# Substitutions in a nanobody against a Streptosporangium anti-sigma regulatory factor

The target was an anti-sigma regulatory factor (Ser/Thr protein kinase) from Streptosporangium.

Target sequence: MYEATIPARPEMVETVQNWARNLALAAHLNLADAVQQVAAALTEDAVRRNQPTATVTVQMTLWETGLRLEVRDPGENDQVESEGVAVVSRLARAFGTSKNRSGHLAWAEIGTEPDTH

Starting nanobody, numbered sequentially along the chain: QLQLVESGGGLVQAGGSMRLSCAASGSISNDDMGWHRQAPGKQRELVAAIAGEVTLYDDSVKGRFTISRDNTKNTVYLQMNSLKVEDTAVYYCARLIGGPGAEPYWGQGTQVTVSS

In silico complex, binder last:
């Protein structure tokens, strides 16, 4: 598992998408473009929900057949319209969001589901 | 065009420390830079990355390794503390690149061997 904490600043979108792409290239070459786009979408929405001084936590986990991204942020302004849903829904096998009093989580899984046949 | 040259590897006892350097032939101040490693029989894996003021670490090295850079020297560092036998690998410096079809740009690597 890989983890970073970043400020909620627009330039961090490029940083996170580059990290995610390069992780996928090492393990899952065919997923690299999808992973990059999903990472950008989740990070952009997190940045837009917050002031630049807020901290966003990004976690990336590899498994045999795919990759999971998790983006956590304080959710300081949830009135900002999410623009990432269309990209994430097209490219991810599964995705979700949750909110509580301490913040917002958005997650996505890219790749093939583990085969249990 | 860009050249990356790793140095600082060698033999070290478990529990020891070592600092790797990656000298770049040009400015890297606006680049995402990373250290990767490849142990015998394993795939190359990202160890740490740095972009501006933010860093990313693999869990296996978090708290033991520190990535840093000196933009005036066009150099990236990996400070490795509390070394373990499983840290034995060839360590590669890389410029990490995004975009369709992009591949990281690699140095030649430097061997780190941790003895028990």
């Amino acid at each position: 598992m890989y983890e970073a904490t970043i400020p909620a600043r627009p330039e961090m979108v490029e940083t996170v998408q580059n990290w995610a792409r390069n992780l996928a290239l090492a393990a899952h070459l065919n997923l690299a473009d999808a992973v990059q786009q999903v990472a950008a979408a989740l990070t952009e929405d997190a940045v837009r929900r917050n002031q630049p001084t807020a901290t966003v936590t990004v976690q990336m986990t590899l498994w045999e057949t795919g990759l999971r991204l998790e983006v956590r942020d304080p959710g300081e302004n949830d009135q900002v319209e999410s623009e990432g849903v269309a990209v994430v829904s097209r490219l991810a096998r599964a995705f979700g969001t949750s909110k509580n009093r301490s913040g917002h989580l958005a997650w996505a899984e890219i790749g093939t589901e583990p085969d249990t046949h | 065009q860009l050249q990356l040259v790793e140095s600082g590897g060698g033999l070290v006892q478990a529990g020891g420390s070592m600092r790797l350097s990656c000298a770049a032939s040009g400015s890297i101040s606006n680049d995402d830079m990373g250290w990767h490693r490849q142990a015998p029989g394993k795939q190359r894996e990202l160890v740490a990355a740095i972009a501006g003021e933010v860093t990313l670490y693999d869990d296996s090295v978090k708290g033991r390794f520190t990535i840093s850079r000196d933009n005036t020297k066009n150099t990236v560092y990996l400070q490795m503390n509390s070394l373990k036998v499983e840290d034995t690998a060839v360590y590669y410096c890389a410029r990490l690149i995004g975009g369709p079809g992009a591949e990281p740009y690699w140095g030649q690597g430097t061997q780190v061997t941790v003895s028990s």

All structures and binding outcomes described here were computed, not measured.

## Design 1: L96I

The L96I variant, altered in CDR3, was predicted to bind far more weakly than the starting nanobody. Binder L96 had rested against N22 on a target helix, but with isoleucine the complex could not be modelled reliably. The two side chains are equal in size, so the likely difficulty was shape: isoleucine branches closer to the backbone. The starting nanobody remained the running best.

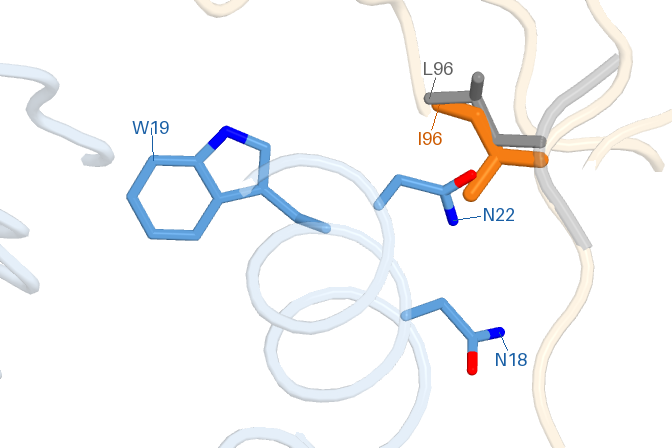
L96I beside target N18, W19 and N22, with the old side chain in gray, the new one in orange and target residues in blue. These views use one predicted model apiece and draw its polar contacts as dashes; a bond that most other predictions lack is treated as absent in the text.

## Design 2: A49V

Introducing A49V in CDR2 sharply lowered predicted binding. The methyl group of binder A49 had lain against the helical target residue W19, and the valine variant found no convincing placement. There was probably no room for a branched side chain so close to the large tryptophan ring. Alanine was kept.

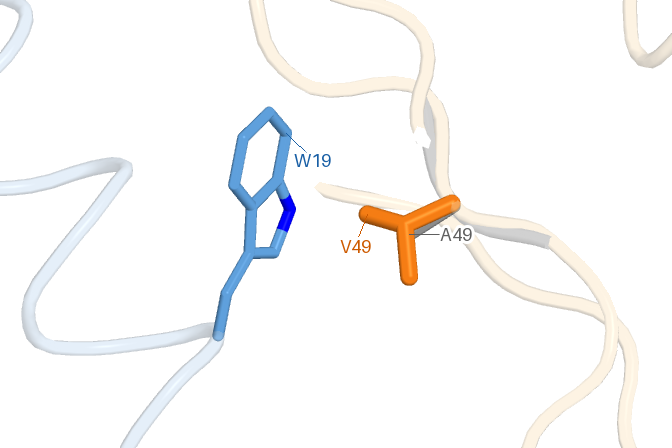
A49V near target W19, with the variant laid onto the earlier design's pose.

## Design 3: L56Y

With L56Y in CDR2, the modelled association deteriorated greatly. Binder L56 had nestled among target strand residues Y2, E3, A4 and M60 and the helical W19. Tyrosine left the binding mode uncertain, which suggested that its long, flat ring and hydroxyl fitted this junction poorly. Leucine stayed.

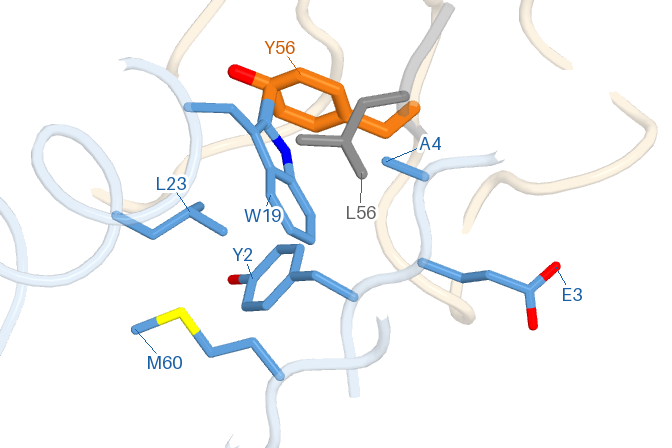
L56Y among target Y2, E3, A4, W19, L23 and M60.

## Design 4: L96H

Following L96H in CDR3, computed binding was greatly reduced. Where leucine had packed against target N22, histidine gave no dependable complex. A polar ring can in principle hydrogen-bond to asparagine, but this result and L96I together hinted that leucine's particular shape mattered more. The substitution was dropped.

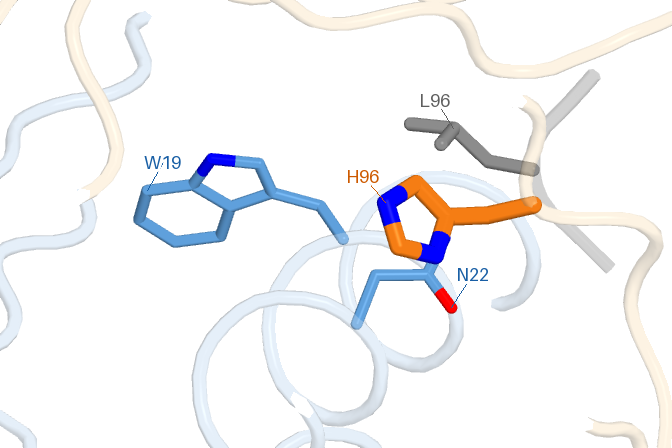
L96H beside target W19 and N22.

## Design 5: P100N and A102D

Following P100N and A102D, both in CDR3, the target was predicted to be bound better than by the running best. Binder P100 had only grazed target R21 and D33, and binder A102 had grazed target R21 and L25. Neither replacement made a lasting contact. Elsewhere, binder A51 gained packing against target W19, while binder L96 lost its packing with target N22 and binder G99 its backbone hydrogen bond to target R21.

These contacts did not explain the gain, and neither substitution could be credited alone. Both were carried forward in the new running best.

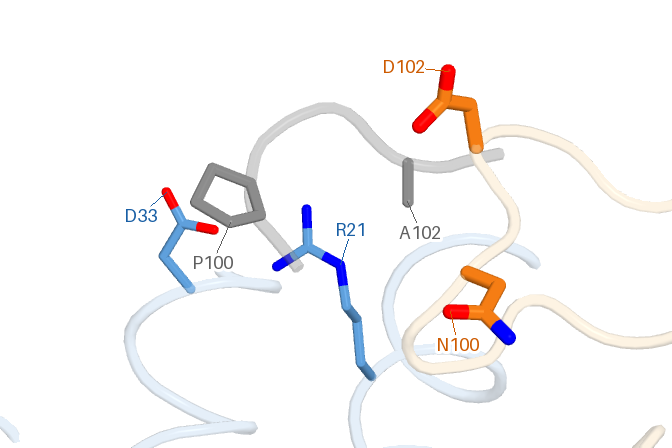
P100N and A102D with target R21 and D33.

## Design 6: I97A

The I97A variant, altered in CDR3, had stronger predicted binding than the running best. Position 97 made a backbone hydrogen bond to target N22 both before and after, so the listed contact offered no explanation. Possibly isoleucine's bulk had hindered the loop from settling against the helix. This design became the running best.

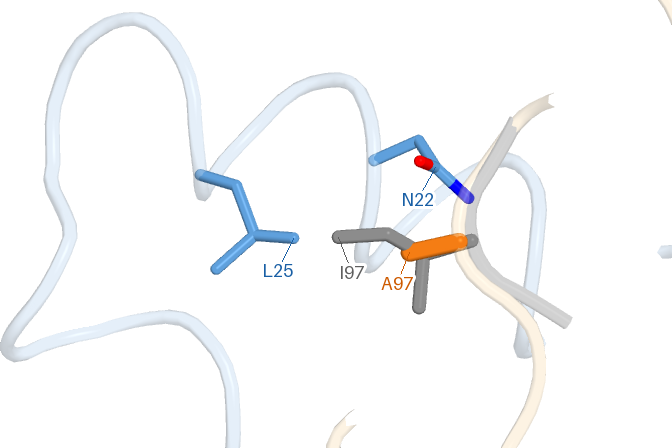
I97A beside target N22 and L25.

## Design 7: A51Y

Introducing A51Y in CDR2 lowered computed binding by a wide margin. Binder A51 had sat against target W19, whereas the tyrosine variant could not be placed with confidence. Aromatic rings can stack favorably, but they need space, which this position seemed to lack. Alanine was retained.

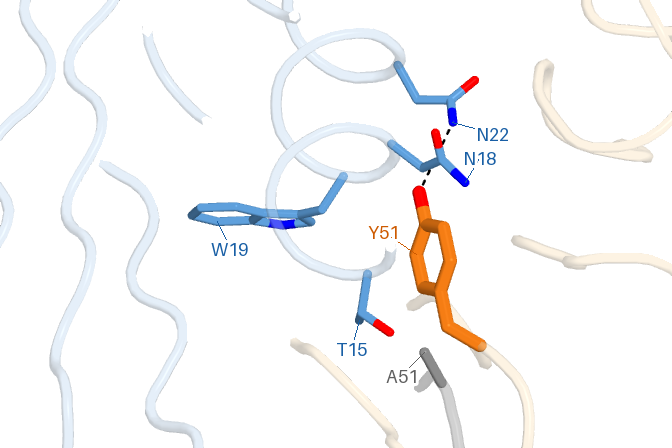
A51Y among target T15, N18, W19 and N22.

## Design 8: D32V

With D32V in CDR1, the predicted association deteriorated severely. Binder D32 had hydrogen-bonded to target N18 in the starting nanobody but only brushed it in the running best. Valine nevertheless left no reliable bound arrangement. So light a contact hardly accounted for the loss, though aspartate may have suited the polar surroundings or supported the binder's own loops. D32 stayed.

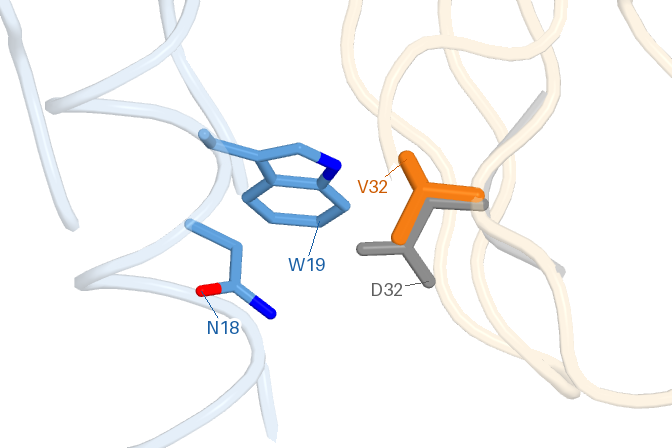
D32V near target N18 and W19, with the variant laid onto the earlier design's pose.

## Design 9: A51L

Following A51L in CDR2, modelled binding was drastically reduced. Alanine's packing against target W19 gave way to an ill-defined complex. Since flexible, aliphatic leucine fared much like aromatic tyrosine, size was the likeliest shared problem. The running best was unchanged.

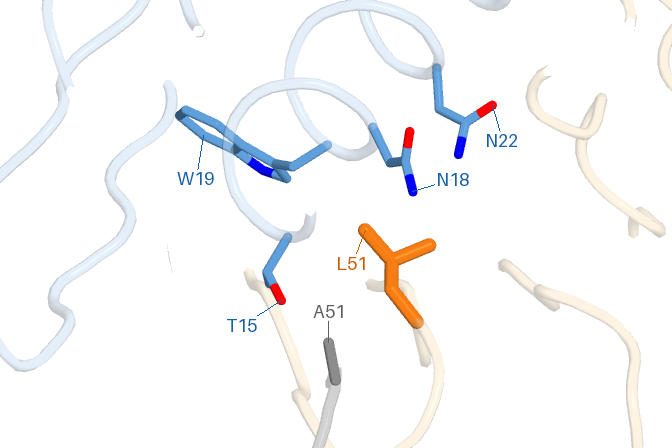
A51L among target T15, N18, W19 and N22.

## Design 10: D58I

Following D58I in CDR2, the target was expected to be bound about as well as by the running best. Aspartate and isoleucine both packed against target Y2. Exchanging a charged side chain for a hydrophobic one thus made little difference, suggesting that this contact was chemically undemanding. The substitution was not carried forward.

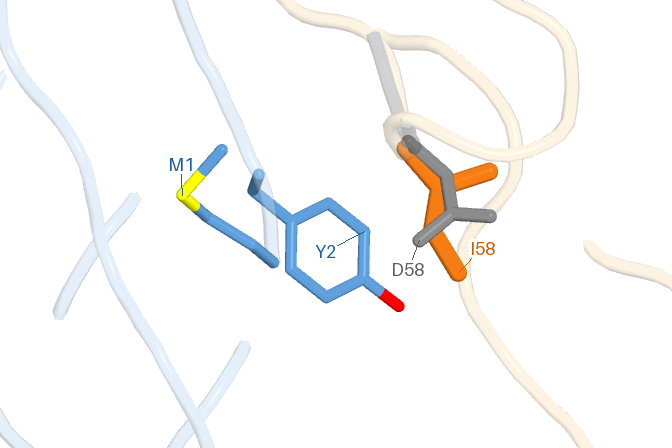
D58I beside target M1 and Y2.

## Design 11: N100P

The N100P variant, which returned proline to CDR3, was predicted to bind more strongly than the running best. Binder N100 had held no stable contact, whereas proline packed against the helical target residues R21 and Q36. Binder G98 also gained a backbone hydrogen bond to target N18. Proline restricts the backbone and may have held the loop in a shape that suited this surface.

This design, with A97, P100 and D102, became the running best. It also hinted that A102D lay behind the gain in design 5, although that substitution was never tested alone.

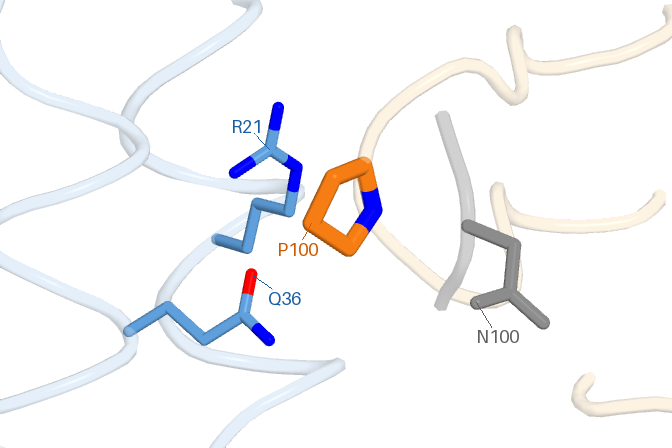
N100P beside target R21 and Q36.

## Design 12: P100L

Introducing P100L in CDR3 lowered predicted binding. Proline's packing against target R21 and Q36 was replaced by glancing contacts with target R21, D33 and Q36. Leucine is larger and also nonpolar, so proline's advantage probably came from its ring and rigidity. Proline was kept.

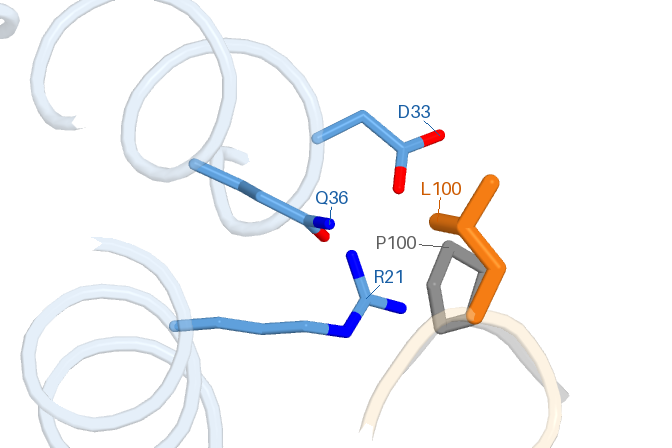
P100L with target R21, D33 and Q36.

## Design 13: L56I and L96G

With L56I in CDR2 and L96G in CDR3, the computed association became far poorer. In the running best, binder L56 contacted target Y2, E3, A4, W19 and M60, and binder L96 again lay against target N22. The double variant had no trustworthy pose. Isoleucine moved a branch point, while glycine removed a side chain and added flexibility. Either or both could have been responsible, and neither was kept.

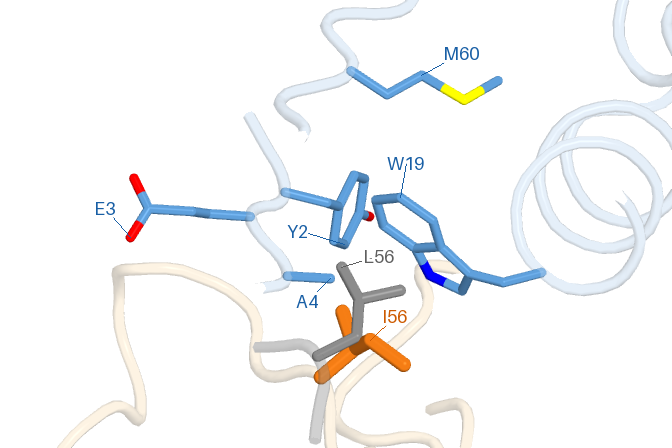
L56I among target Y2, E3, A4, W19 and M60.

## Design 14: A97S

Following A97S in CDR3, predicted binding was reduced. Serine preserved the backbone hydrogen bond to target N22 and added a hydrogen bond to target R21. However, binder G98 lost its backbone bond to target N18, and binder P100 lost its packing with target Q36. The new bond apparently came at the expense of the rest of the loop's fit, so alanine stayed.

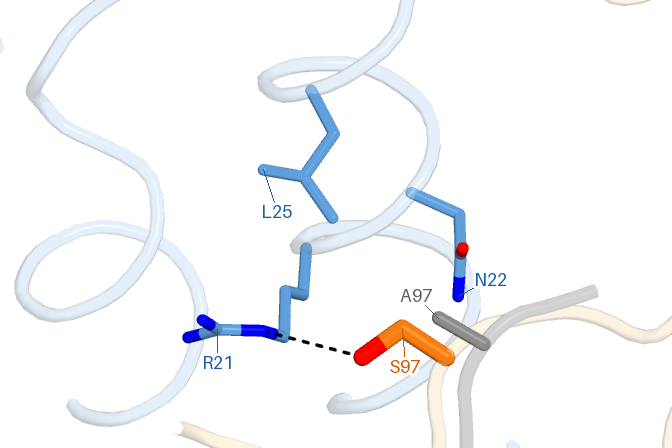
A97S beside target R21, N22 and L25.

## Design 15: A51L

Following A51L, now made with proline at binder position 100, the target was predicted to be bound far worse than by the running best. As in design 9, replacing the CDR2 alanine that touched target W19 left no credible complex. The change in CDR3 had evidently made no extra room here, and A51 was retained.

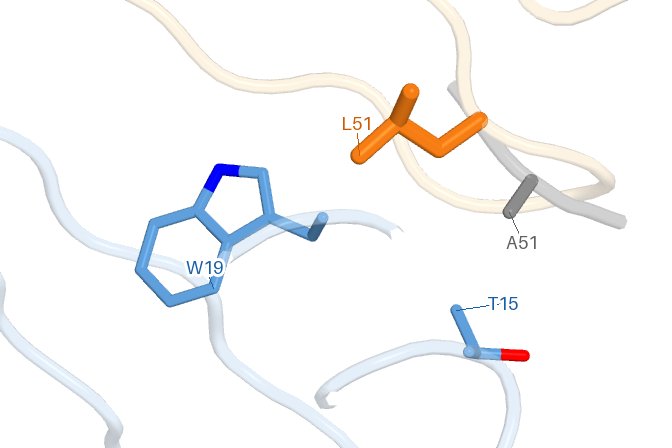
A51L beside target T15 and W19.

## Design 16: T55V

The T55V variant, altered in CDR2, had computed binding on par with that of the running best. Both side chains only skimmed target E3, A4, T5 and W19. Valine resembles threonine with a methyl in place of the hydroxyl, so that hydroxyl appeared to contribute little. The running best kept threonine.

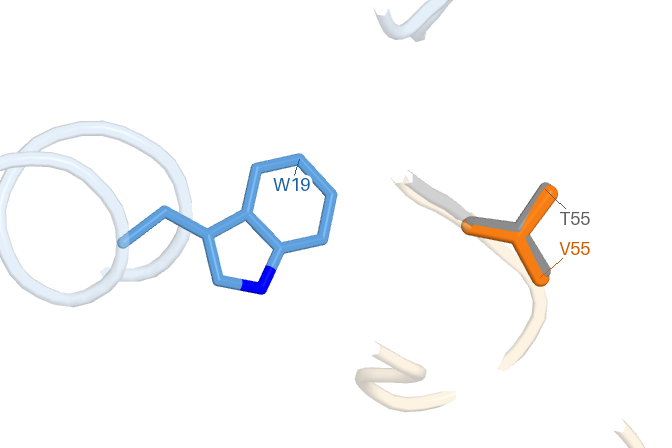
T55V near target W19.

## Design 17: D32Q and A97H

Introducing D32Q in CDR1 and A97H in CDR3 greatly lowered modelled binding. Binder D32 had brushed target N18, and the longer glutamine made only faint contact with target E14, T15, N18 and W19. Histidine kept the backbone hydrogen bond to target N22, but packing was lost between binder L96 and target N22, and between binder P100 and target Q36.

A bulky residue at 97 may have displaced the loop, but its effect could not be separated from that of D32Q. Both substitutions were dropped.

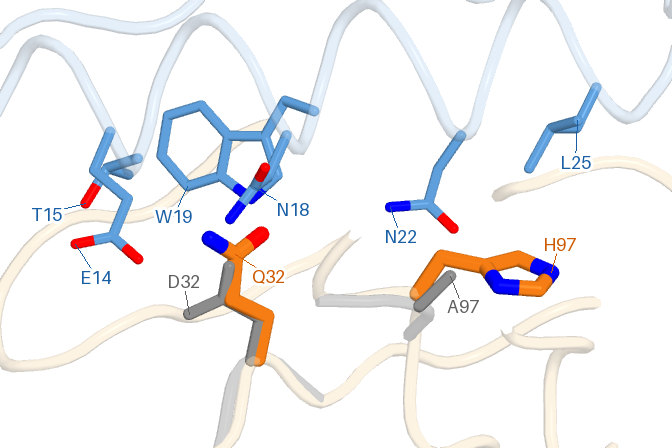
D32Q and A97H with target E14, T15, N18, W19, N22 and L25.

## Design 18: V54D

With V54D in CDR2, the predicted association deteriorated steeply. Binder V54 had occupied a hydrophobic patch formed by target I6, M12 and W19, and the aspartate variant had no well-defined position on the target. Burying a carboxylate among nonpolar groups strips it of water with little compensation, which plausibly explained the loss. Valine stayed.

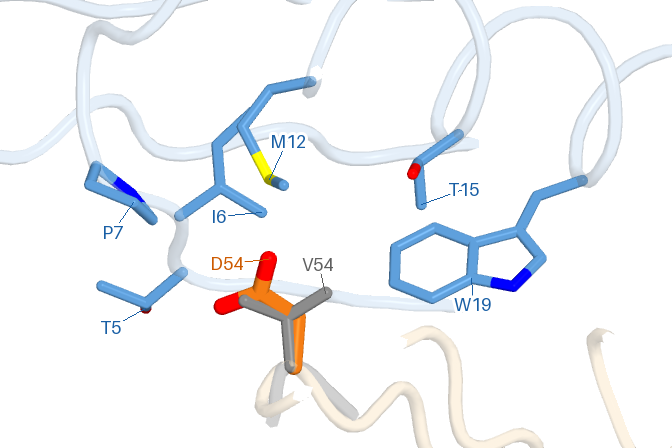
V54D among target T5, I6, P7, M12, T15 and W19, with the variant laid onto the earlier design's pose.

## Design 19: P100S

Following P100S in CDR3, computed binding was reduced. Proline had packed against target R21 and Q36, whereas serine made no persistent contact, and the backbone hydrogen bond between binder G98 and target N18 disappeared. Like asparagine and leucine, serine lacks proline's backbone constraint, which again suggested that loop shape mattered. The substitution was not kept.

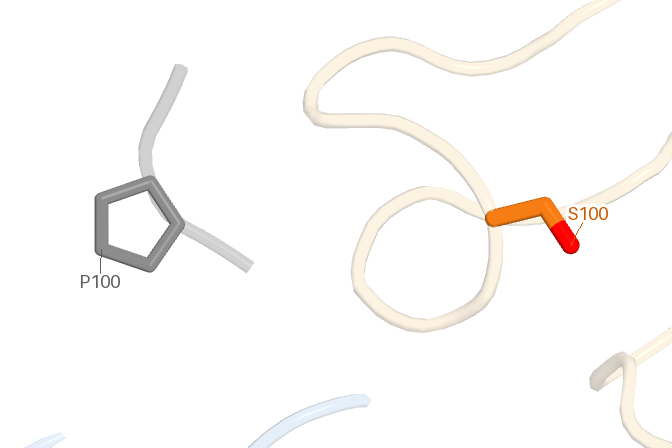
P100S with the old binder laid onto the new pose and no target residue close enough to be drawn.

## The final design

Design 11 was the best overall, with far stronger predicted binding than the starting nanobody and a confidently modelled interface. It differed from the start by I97A and A102D, since position 100 had returned to proline.

Final sequence: QLQLVESGGGLVQAGGSMRLSCAASGSISNDDMGWHRQAPGKQRELVAAIAGEVTLYDDSVKGRFTISRDNTKNTVYLQMNSLKVEDTAVYYCARLAGGPGDEPYWGQGTQVTVSS

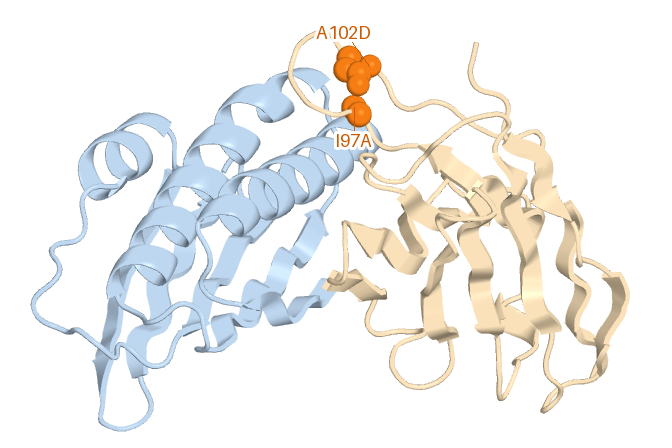
The whole final complex, with the target in pale blue, the binder in pale orange and the side chains that differ from the start as orange spheres.

## What this target wants from a binder

The predictions favored a close, nonpolar fit around target W19, supplied by CDR2. That meant alanine at binder positions 49 and 51, valine at 54 against target I6 and M12, and leucine at 56 where the target's strands met W19. Extra bulk at 49, 51 or 56 and a negative charge at 54 were strongly disfavored.

Along the target's N-terminus, the final model had backbone hydrogen bonds from binder L46, Y57 and D59 to target Y2, E3 and M1 respectively, plus a salt bridge from binder K62 to target E3. These binder positions were never varied, so their side-chain needs remained untested. Nearby, T55V and D58I were tolerated without benefit.

Against the target's helical N18, R21, N22 and Q36, the predictions favored a CDR3 with leucine at 96, a small nonpolar alanine at 97 and proline at 100, with backbone hydrogen bonds at 97 and 98. They also favored keeping aspartate at binder position 32 and, less certainly, at 102, although neither made a firm contact in the final model. Substitutions that loosened CDR3's existing contacts in that model were best avoided, even when they added a hydrogen bond of their own.